# Side-chain replacements in a minibinder against FlbT

The surface that this binder covered on FlbT, a bacterial repressor of flagellar biogenesis, was mostly helical, with contributions from strands and loops. It mixed hydrophobic patches with charged and polar side chains, and the 66-residue minibinder met it with its first three helices.

Target sequence: MSLKITLKNNERLVIGGAVVRNGGKGCVLFIENTVPILREKDILGEKDATTACKRVYFTIQLMYIDEPNVPQYVKAYSELATEILNAAPSTRTLIEQLNERIEGGNYYQALKIAKNLIEYEEELLKNAN

Starting binder sequence: NFASLRNPGAAMDRIFGSPKKQRRQKRAIRKLFRLERKHLGDTEHEEEDELEELADELEEALDEAQ

A model of the two together, with the target as the first chain:
């Protein structure tokens, strides 16, 4: 199965552990085998992983793009997820969904759930006003 | 900034391995706990939570001054 990716000028892409940048006009890539891919809009930088739920996303991001070190990342995730659940029991359903995807090795799907967890955290912050 | 993704092992150390980064994580968890308490409508600890938030902000400022 081939994946079509359109990159804008200067847009970055993580592909197979490489960080690439389109240095020219917009282009189209066809990825012809299965490899980890993150579009620039879905990449969370280290300096931006400042909240508990963003740190969860960043850790799962590493599972997805750096498969040889997944056991290390799963350990870090499990400790953080336990702390989040203890601090905010209202996150339980999302944490359970994350655990299920991570146990199944479905890290891209786990990233989508982690995005929902970040959005929930942002709603908690907004409602505290 | 994508540099940490080009060298993931170093990213783990930069985020989790130092006392400064561990303090940042503890502050993030304390803030989440305060947000959950407000979400549940618990105002019993409001004054203590405000003091903790200020202490966390001071701790963060001291860490970043290093």

All structures and binding outcomes described here were computed, and none was measured. Each mutant was made from the running best, initially the starting design, and compared with it.

## F2Y+P8V

What F2Y+P8V produced was far weaker predicted binding. Binder Phe2, in helix 1, had rested against target Arg12, Val19, Glu40 and Ile43, and Pro8, in helix 2, against target Asp66. The mutant could not be placed reliably on FlbT, and the effect of the added hydroxyl could not be separated from that of the lost proline.

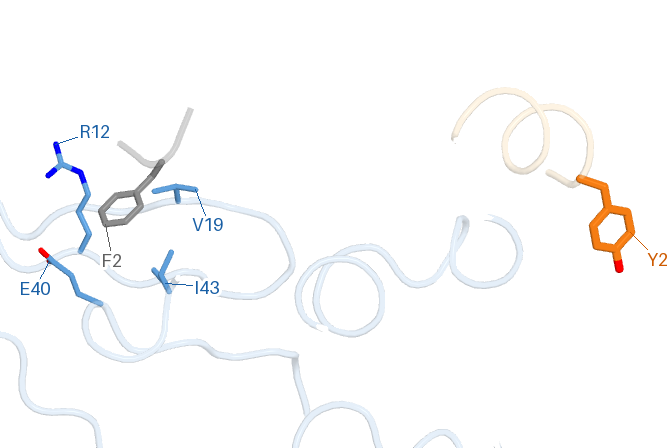
F2Y is overlaid on the earlier design's pose, with the old side chain gray, the new one orange, and target Arg12, Val19, Glu40 and Ile43 blue. Throughout, dashed lines are the polar contacts of just the one model drawn; the text counts only contacts that most of the models share.

## I15M

For the binder carrying I15M, modelled association was strongly disfavored relative to the running best. Ile15, in binder helix 2, had contacted target Glu46 and Phe58, while its backbone hydrogen-bonded to target Arg55. No dependable binding mode emerged with methionine, suggesting that a flexible chain was a poor substitute for compact, branched isoleucine.

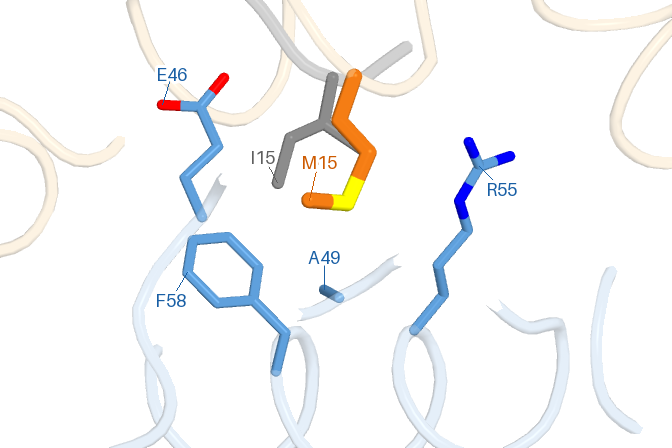
I15M is shown with target Glu46, Ala49, Arg55 and Phe58.

## K31F+E36I

As a variant of the running best, K31F+E36I was predicted to be a much weaker binder. In binder helix 3, Lys31 had only grazed target Leu125, whereas Glu36 had lain against target Ala88 and Pro89 and hydrogen-bonded to the backbone and side chain of Ser90. The mutant's placement was uncertain. Isoleucine's inability to make those bonds was a plausible cause, although neither replacement was tested alone.

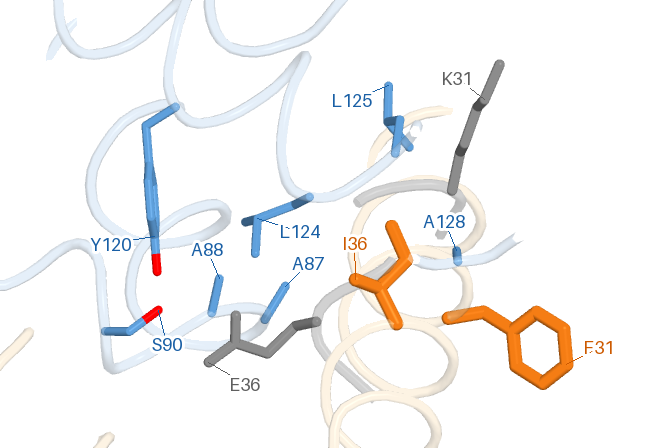
K31F and E36I are shown with target residues including Ala88, Ser90 and Leu125.

## Q25T

Q25T produced tighter predicted binding and became the running best. Gln25, in binder helix 3, had hydrogen-bonded to target Arg55 and Glu83 and leaned on Leu80, and the shorter threonine scarcely reached them. However, binder Phe16 now met target Leu80, and binder Arg24 met target Arg55. The smaller residue may have let its neighbors settle onto the surface, outweighing the lost bonds.

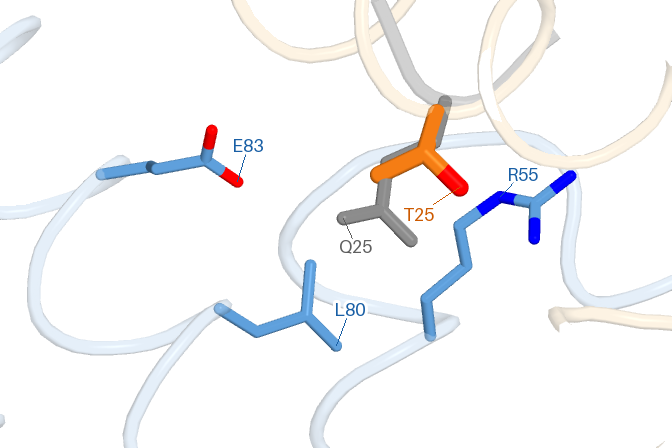
Q25T is shown with target Arg55, Leu80 and Glu83.

## E36D

With E36D, computed association was disfavored relative to the running best. Aspartate in binder helix 3 kept the contact with target Ala88 and a hydrogen bond to Ser90, but lost Pro89 and the bond to the Ser90 backbone. Since the charge was unchanged, glutamate's extra methylene probably supplied the necessary reach.

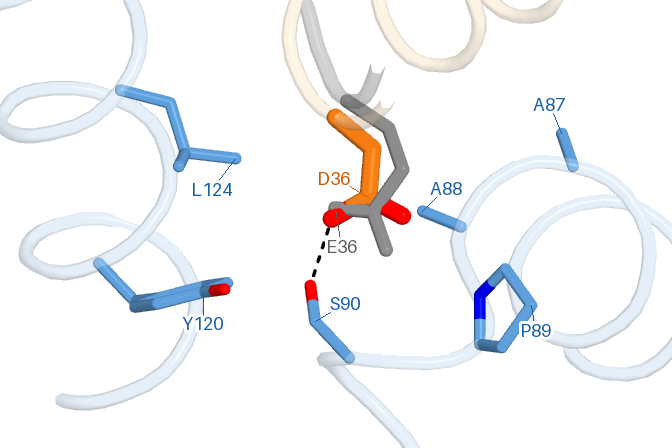
E36D is shown with target residues including Ala88, Pro89 and Ser90.

## G9I

The G9I mutant was a stronger binder in the prediction, and the replacement was carried forward alongside Q25T. Gly9, in binder helix 2, had hardly engaged target Tyr73. Isoleucine lay against target Asn69 and Tyr73, and its backbone hydrogen-bonded to that tyrosine. The added nonpolar surface seemed to more than repay the loss of contact between binder Met12 and target Leu62.

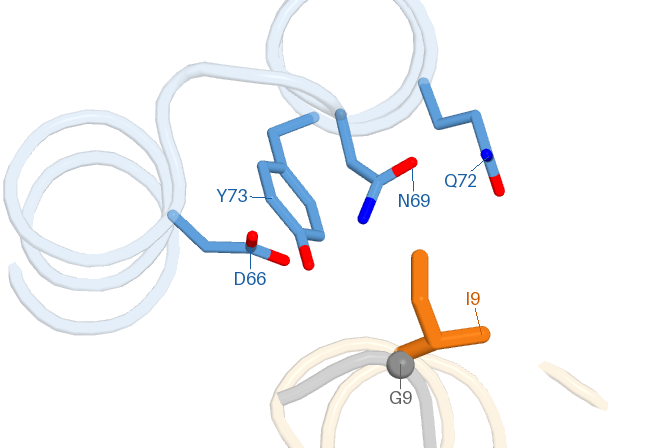
G9I is shown with target Asp66, Asn69, Gln72 and Tyr73.

## I9G+H39A

What I9G+H39A gave was much weaker modelled binding. Returning binder position 9 to glycine gave up its hold on target Asn69 and Tyr73, and binder Met12 lost target Gln72. In helix 3, alanine only brushed target Leu124, where His39 had rested. The drop exceeded the earlier gain from G9I, hinting that His39 also mattered, though H39A was never tested alone.

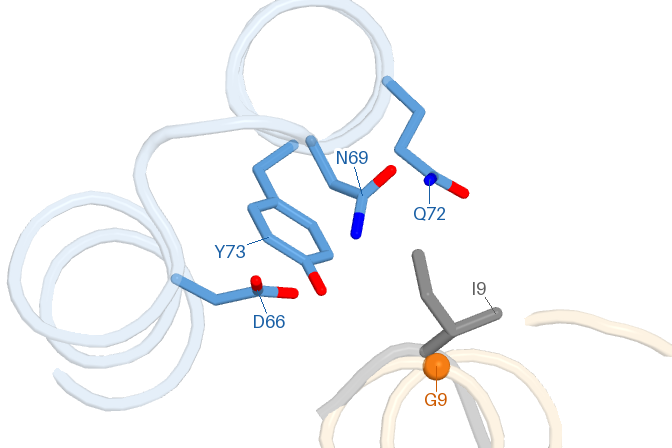
I9G is shown with target Asp66, Asn69, Gln72 and Tyr73.

## T25Q

For the binder carrying T25Q, predicted association was heavily disfavored. In the running best, which now included Ile9, binder Thr25 hydrogen-bonded to target Arg55. Restoring glutamine left no trustworthy arrangement of the complex, even though the starting design had accommodated it. This fitted a preference for a short side chain, but the contacts did not explain the size of the loss.

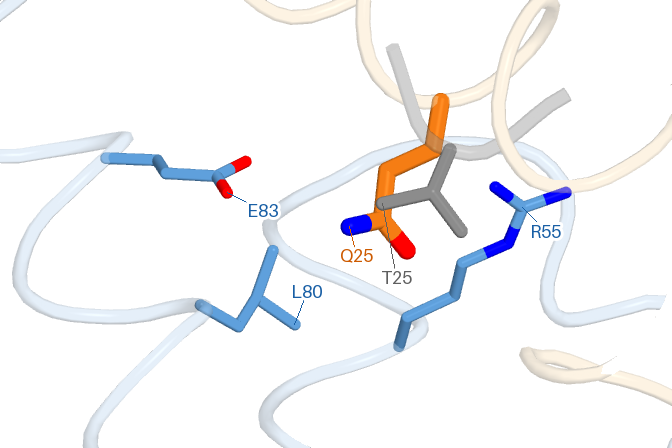
T25Q is shown with target Arg55, Leu80 and Glu83.

## F33V

As a variant of the running best, F33V was a weaker predicted binder. Both phenylalanine and valine, in binder helix 3, touched target Ala87, and binder Leu32 even gained a contact with that alanine. The contacts therefore offered no clear explanation, though the aromatic ring may have buried more surface.

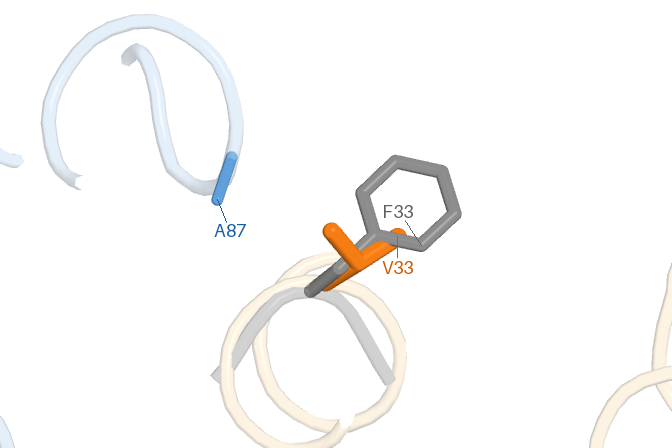
F33V is shown beside target Ala87.

## T25V

T25V led to far weaker computed binding. Valine has nearly the shape of threonine, with a methyl in place of the hydroxyl, so it still touched target Arg55 but could not hydrogen-bond to it. Binder Arg24 also lost its packing against target Arg55, as did binder Glu36 against target Ser90. Small size alone was apparently insufficient at position 25.

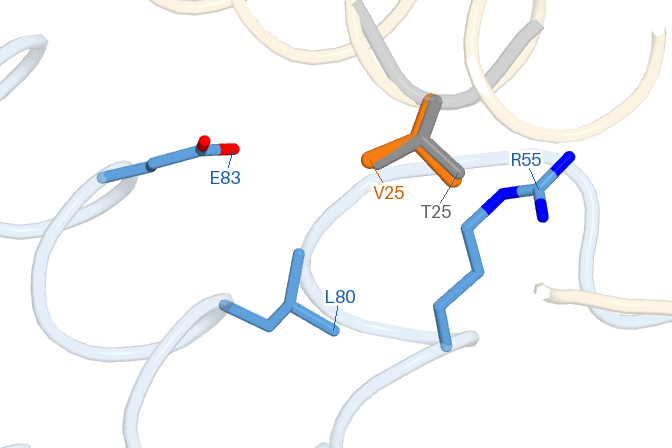
T25V is shown with target Arg55, Leu80 and Glu83.

## E46A

For the binder carrying E46A, predicted association was about on par with the running best, and the replacement was not kept. The binder's Glu46, distinct from the target residue of the same number, sat in helix 4. Neither it nor alanine made a persistent contact with FlbT, which probably explained why removing the charge mattered so little.

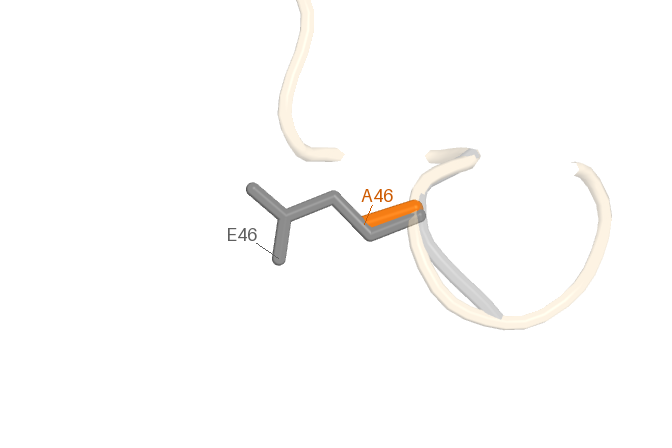
E46A is shown with no target residue near enough to be drawn.

## T25W

The T25W mutant was predicted to be a far weaker binder. It exchanged the small binder threonine that had hydrogen-bonded to target Arg55 for a bulky indole, and no well-defined complex resulted. Crowding was a likely reason, in keeping with the poorer showing of glutamine here.

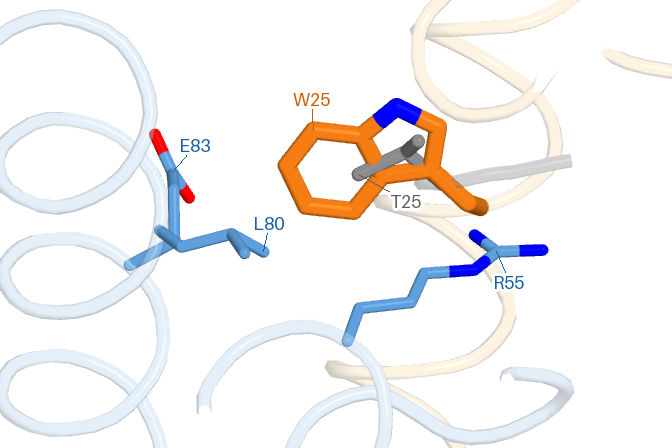
T25W is shown with target Arg55, Leu80 and Glu83.

## M12Y+E36I

What M12Y+E36I produced was a large loss of predicted affinity. Met12, in binder helix 2, had nestled against target Gln72 and Tyr73, while binder Glu36 had hydrogen-bonded to target Ser90. The mutant found no convincing position on the target. Both pairs containing E36I had thus fared badly, but the rigid, larger tyrosine could also have been responsible.

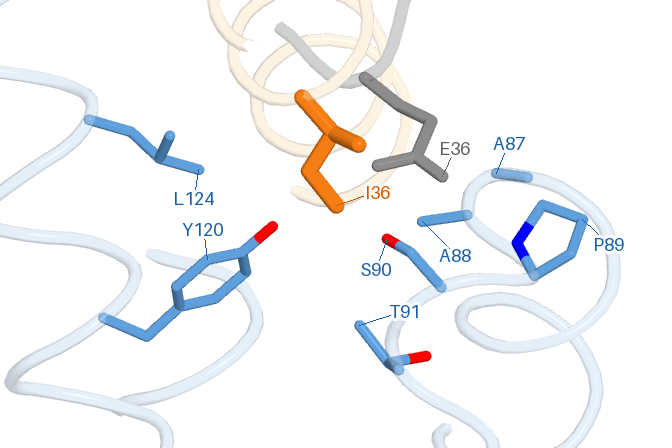
E36I is shown with target residues including Ala88, Pro89 and Ser90.

## L32W

With L32W, modelled association was strongly disfavored relative to the running best. Leu32, in binder helix 3, had fitted against target Ile84 and Ala88, a hydrophobic patch suited to an aliphatic side chain. The tryptophan complex was too uncertain to interpret, but the ring was presumably too large for that space.

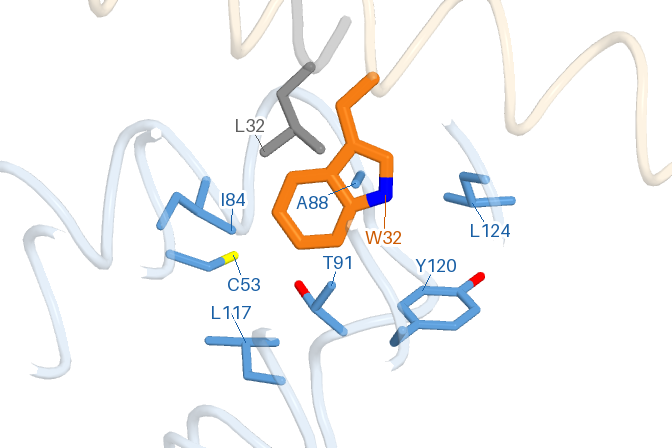
L32W is shown with target residues including Ile84, Ala88, Tyr120 and Leu124.

## F2A+R14S

F2A+R14S was a stronger predicted binder and became the running best. At binder position 2, alanine kept target Arg12 but gave up Glu40 and Ile43. In helix 2, Ser14 stayed against target Glu46, with a hydrogen bond replacing arginine's salt bridge.

Binder Ser4 gained a contact with target Gly45 and a hydrogen bond to the Glu46 backbone, so the smaller side chains may have let helix 1 settle differently. The gain came despite binder Arg6 approaching the similarly charged target Arg12, and binder Ile9 losing its backbone bond to target Tyr73. Neither replacement could be credited alone.

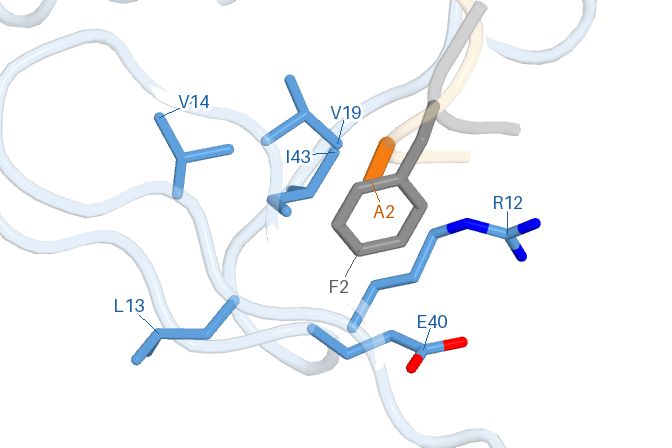
F2A is shown with target residues including Arg12, Val19, Glu40 and Ile43.

## T25Q

In this new background, T25Q produced weaker predicted binding. Binder Thr25 had hydrogen-bonded to target Arg55, whereas glutamine bonded to both Arg55 and Glu83 and lay against Arg55 and Leu80. It also relieved the close approach of positive charges between binder Arg24 and target Arg55. Yet binder Phe16 lost target Leu80, suggesting that this hydrophobic contact was worth more than glutamine's additions.

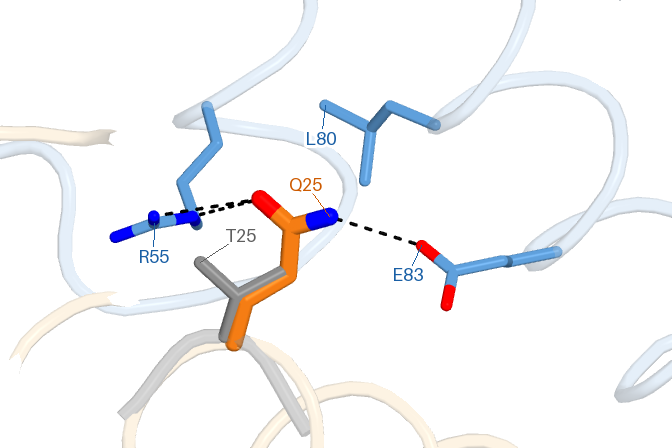
T25Q is shown with target Arg55, Leu80 and Glu83.

## M12Q

For the binder carrying M12Q, computed association was greatly disfavored. Glutamine stayed against target Tyr73 and hydrogen-bonded to it and to Asp66, but lost methionine's contact with Gln72. Although binder Arg24 gained a bond to the backbone of target Lys47, binder Ala2 lost target Arg12, and binder Ser4 lost target Gly45 and the Glu46 backbone bond. Burying a polar amide may have cost more than its bonds returned.

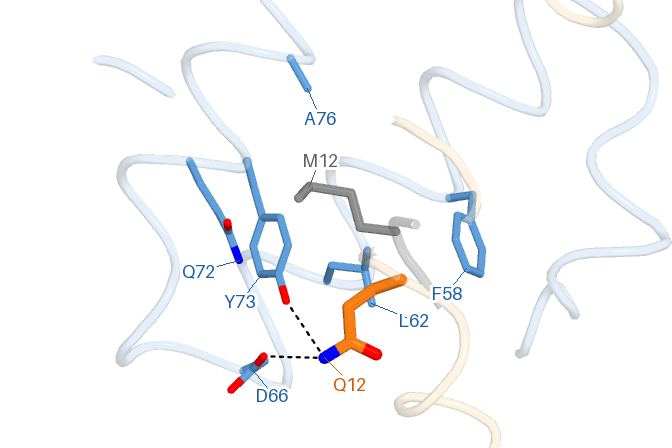
M12Q is shown with target residues including Asp66, Gln72 and Tyr73.

## A2F+M12Q

As a variant of the running best, A2F+M12Q was a much weaker binder in the prediction. Binder Phe2 regained target Glu40 and Ile43, while Gln12 touched target Tyr73 and hydrogen-bonded to the Gln72 backbone. Binder Ser4 again lost target Gly45 and the Glu46 backbone bond. M12Q alone had sufficed for a large loss, and restoring the ring did not rescue it.

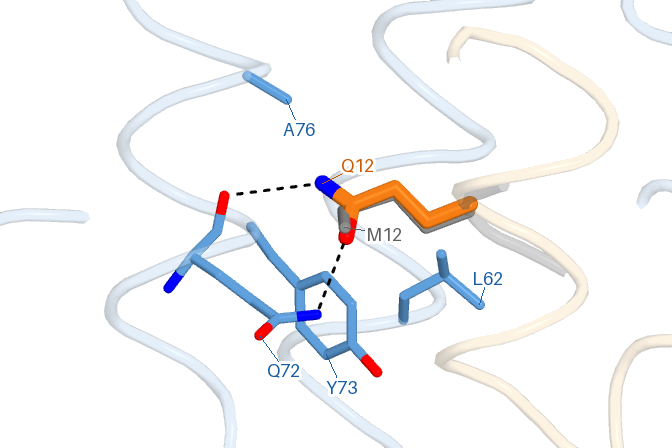
M12Q is shown with target Leu62, Gln72, Tyr73 and Ala76.

## L5V

What L5V gave was weaker modelled binding. Leu5, in binder helix 1, had reached target Ile43, Gln61 and Ile65. Valine kept Ile65 but otherwise met the target strand residues Val14 and Val19. Binder Ala2 lost target Arg12, and binder Ser4 lost target Gly45 and its bond to the Glu46 backbone, as though the shorter side chain had shifted the helix.

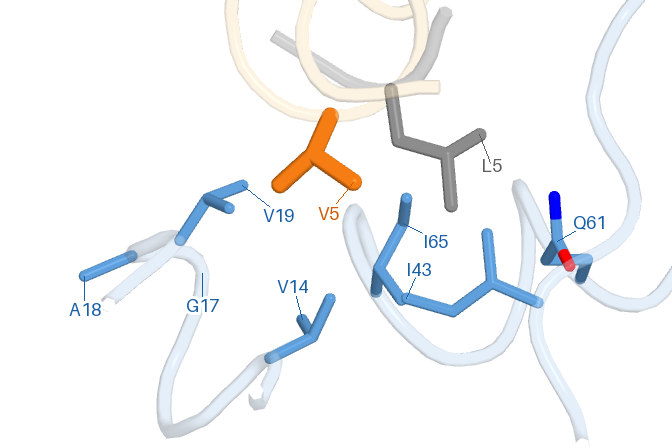
L5V is shown with target residues including Val14, Val19, Ile43, Gln61 and Ile65.

## F2A+G9I+R14S+Q25T

The best design overall carried F2A+G9I+R14S+Q25T. It was predicted to bind far better than the start, and its interface was modelled with confidence.

Final binder sequence: NAASLRNPIAAMDSIFGSPKKQRRTKRAIRKLFRLERKHLGDTEHEEEDELEELADELEEALDEAQ

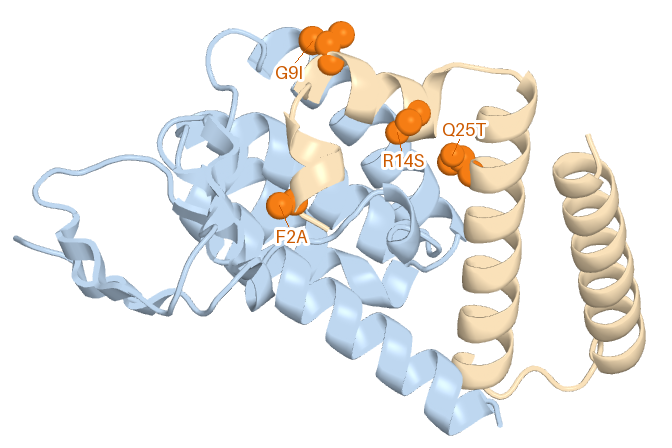
The whole final complex is shown with the target pale blue, the binder pale orange, and the side chains that differ from the start as orange spheres.

In binder helices 1 and 2, the predictions favored nonpolar side chains of particular shapes: leucine at 5 against target Ile43 and Ile65, isoleucine at 9 and methionine at 12 around target Tyr73, and isoleucine at 15 on target Phe58. Alanine at 2 and serine at 14 were favored as a pair, accompanied by a bond from binder Ser4 to the target backbone.

In binder helix 3, they favored a small, hydroxyl-bearing threonine at 25, able to bond to target Arg55 while binder Phe16 reached target Leu80. They also preferred leucine at 32 against target Ile84 and Ala88, phenylalanine at 33 over target Ala87, and a glutamate at 36 long enough to reach the backbone of target Ser90. Support for binder His39 was less direct, and position 46 in helix 4 tolerated alanine.

The changes to avoid, by these predictions, were added bulk at binder positions 25 and 32, loss of the hydroxyl at 25, shortening at 5, 33 or 36, methionine at 15, and a polar amide at 12. Extra hydrogen bonds did not improve predicted binding when they came at the expense of the surrounding fit.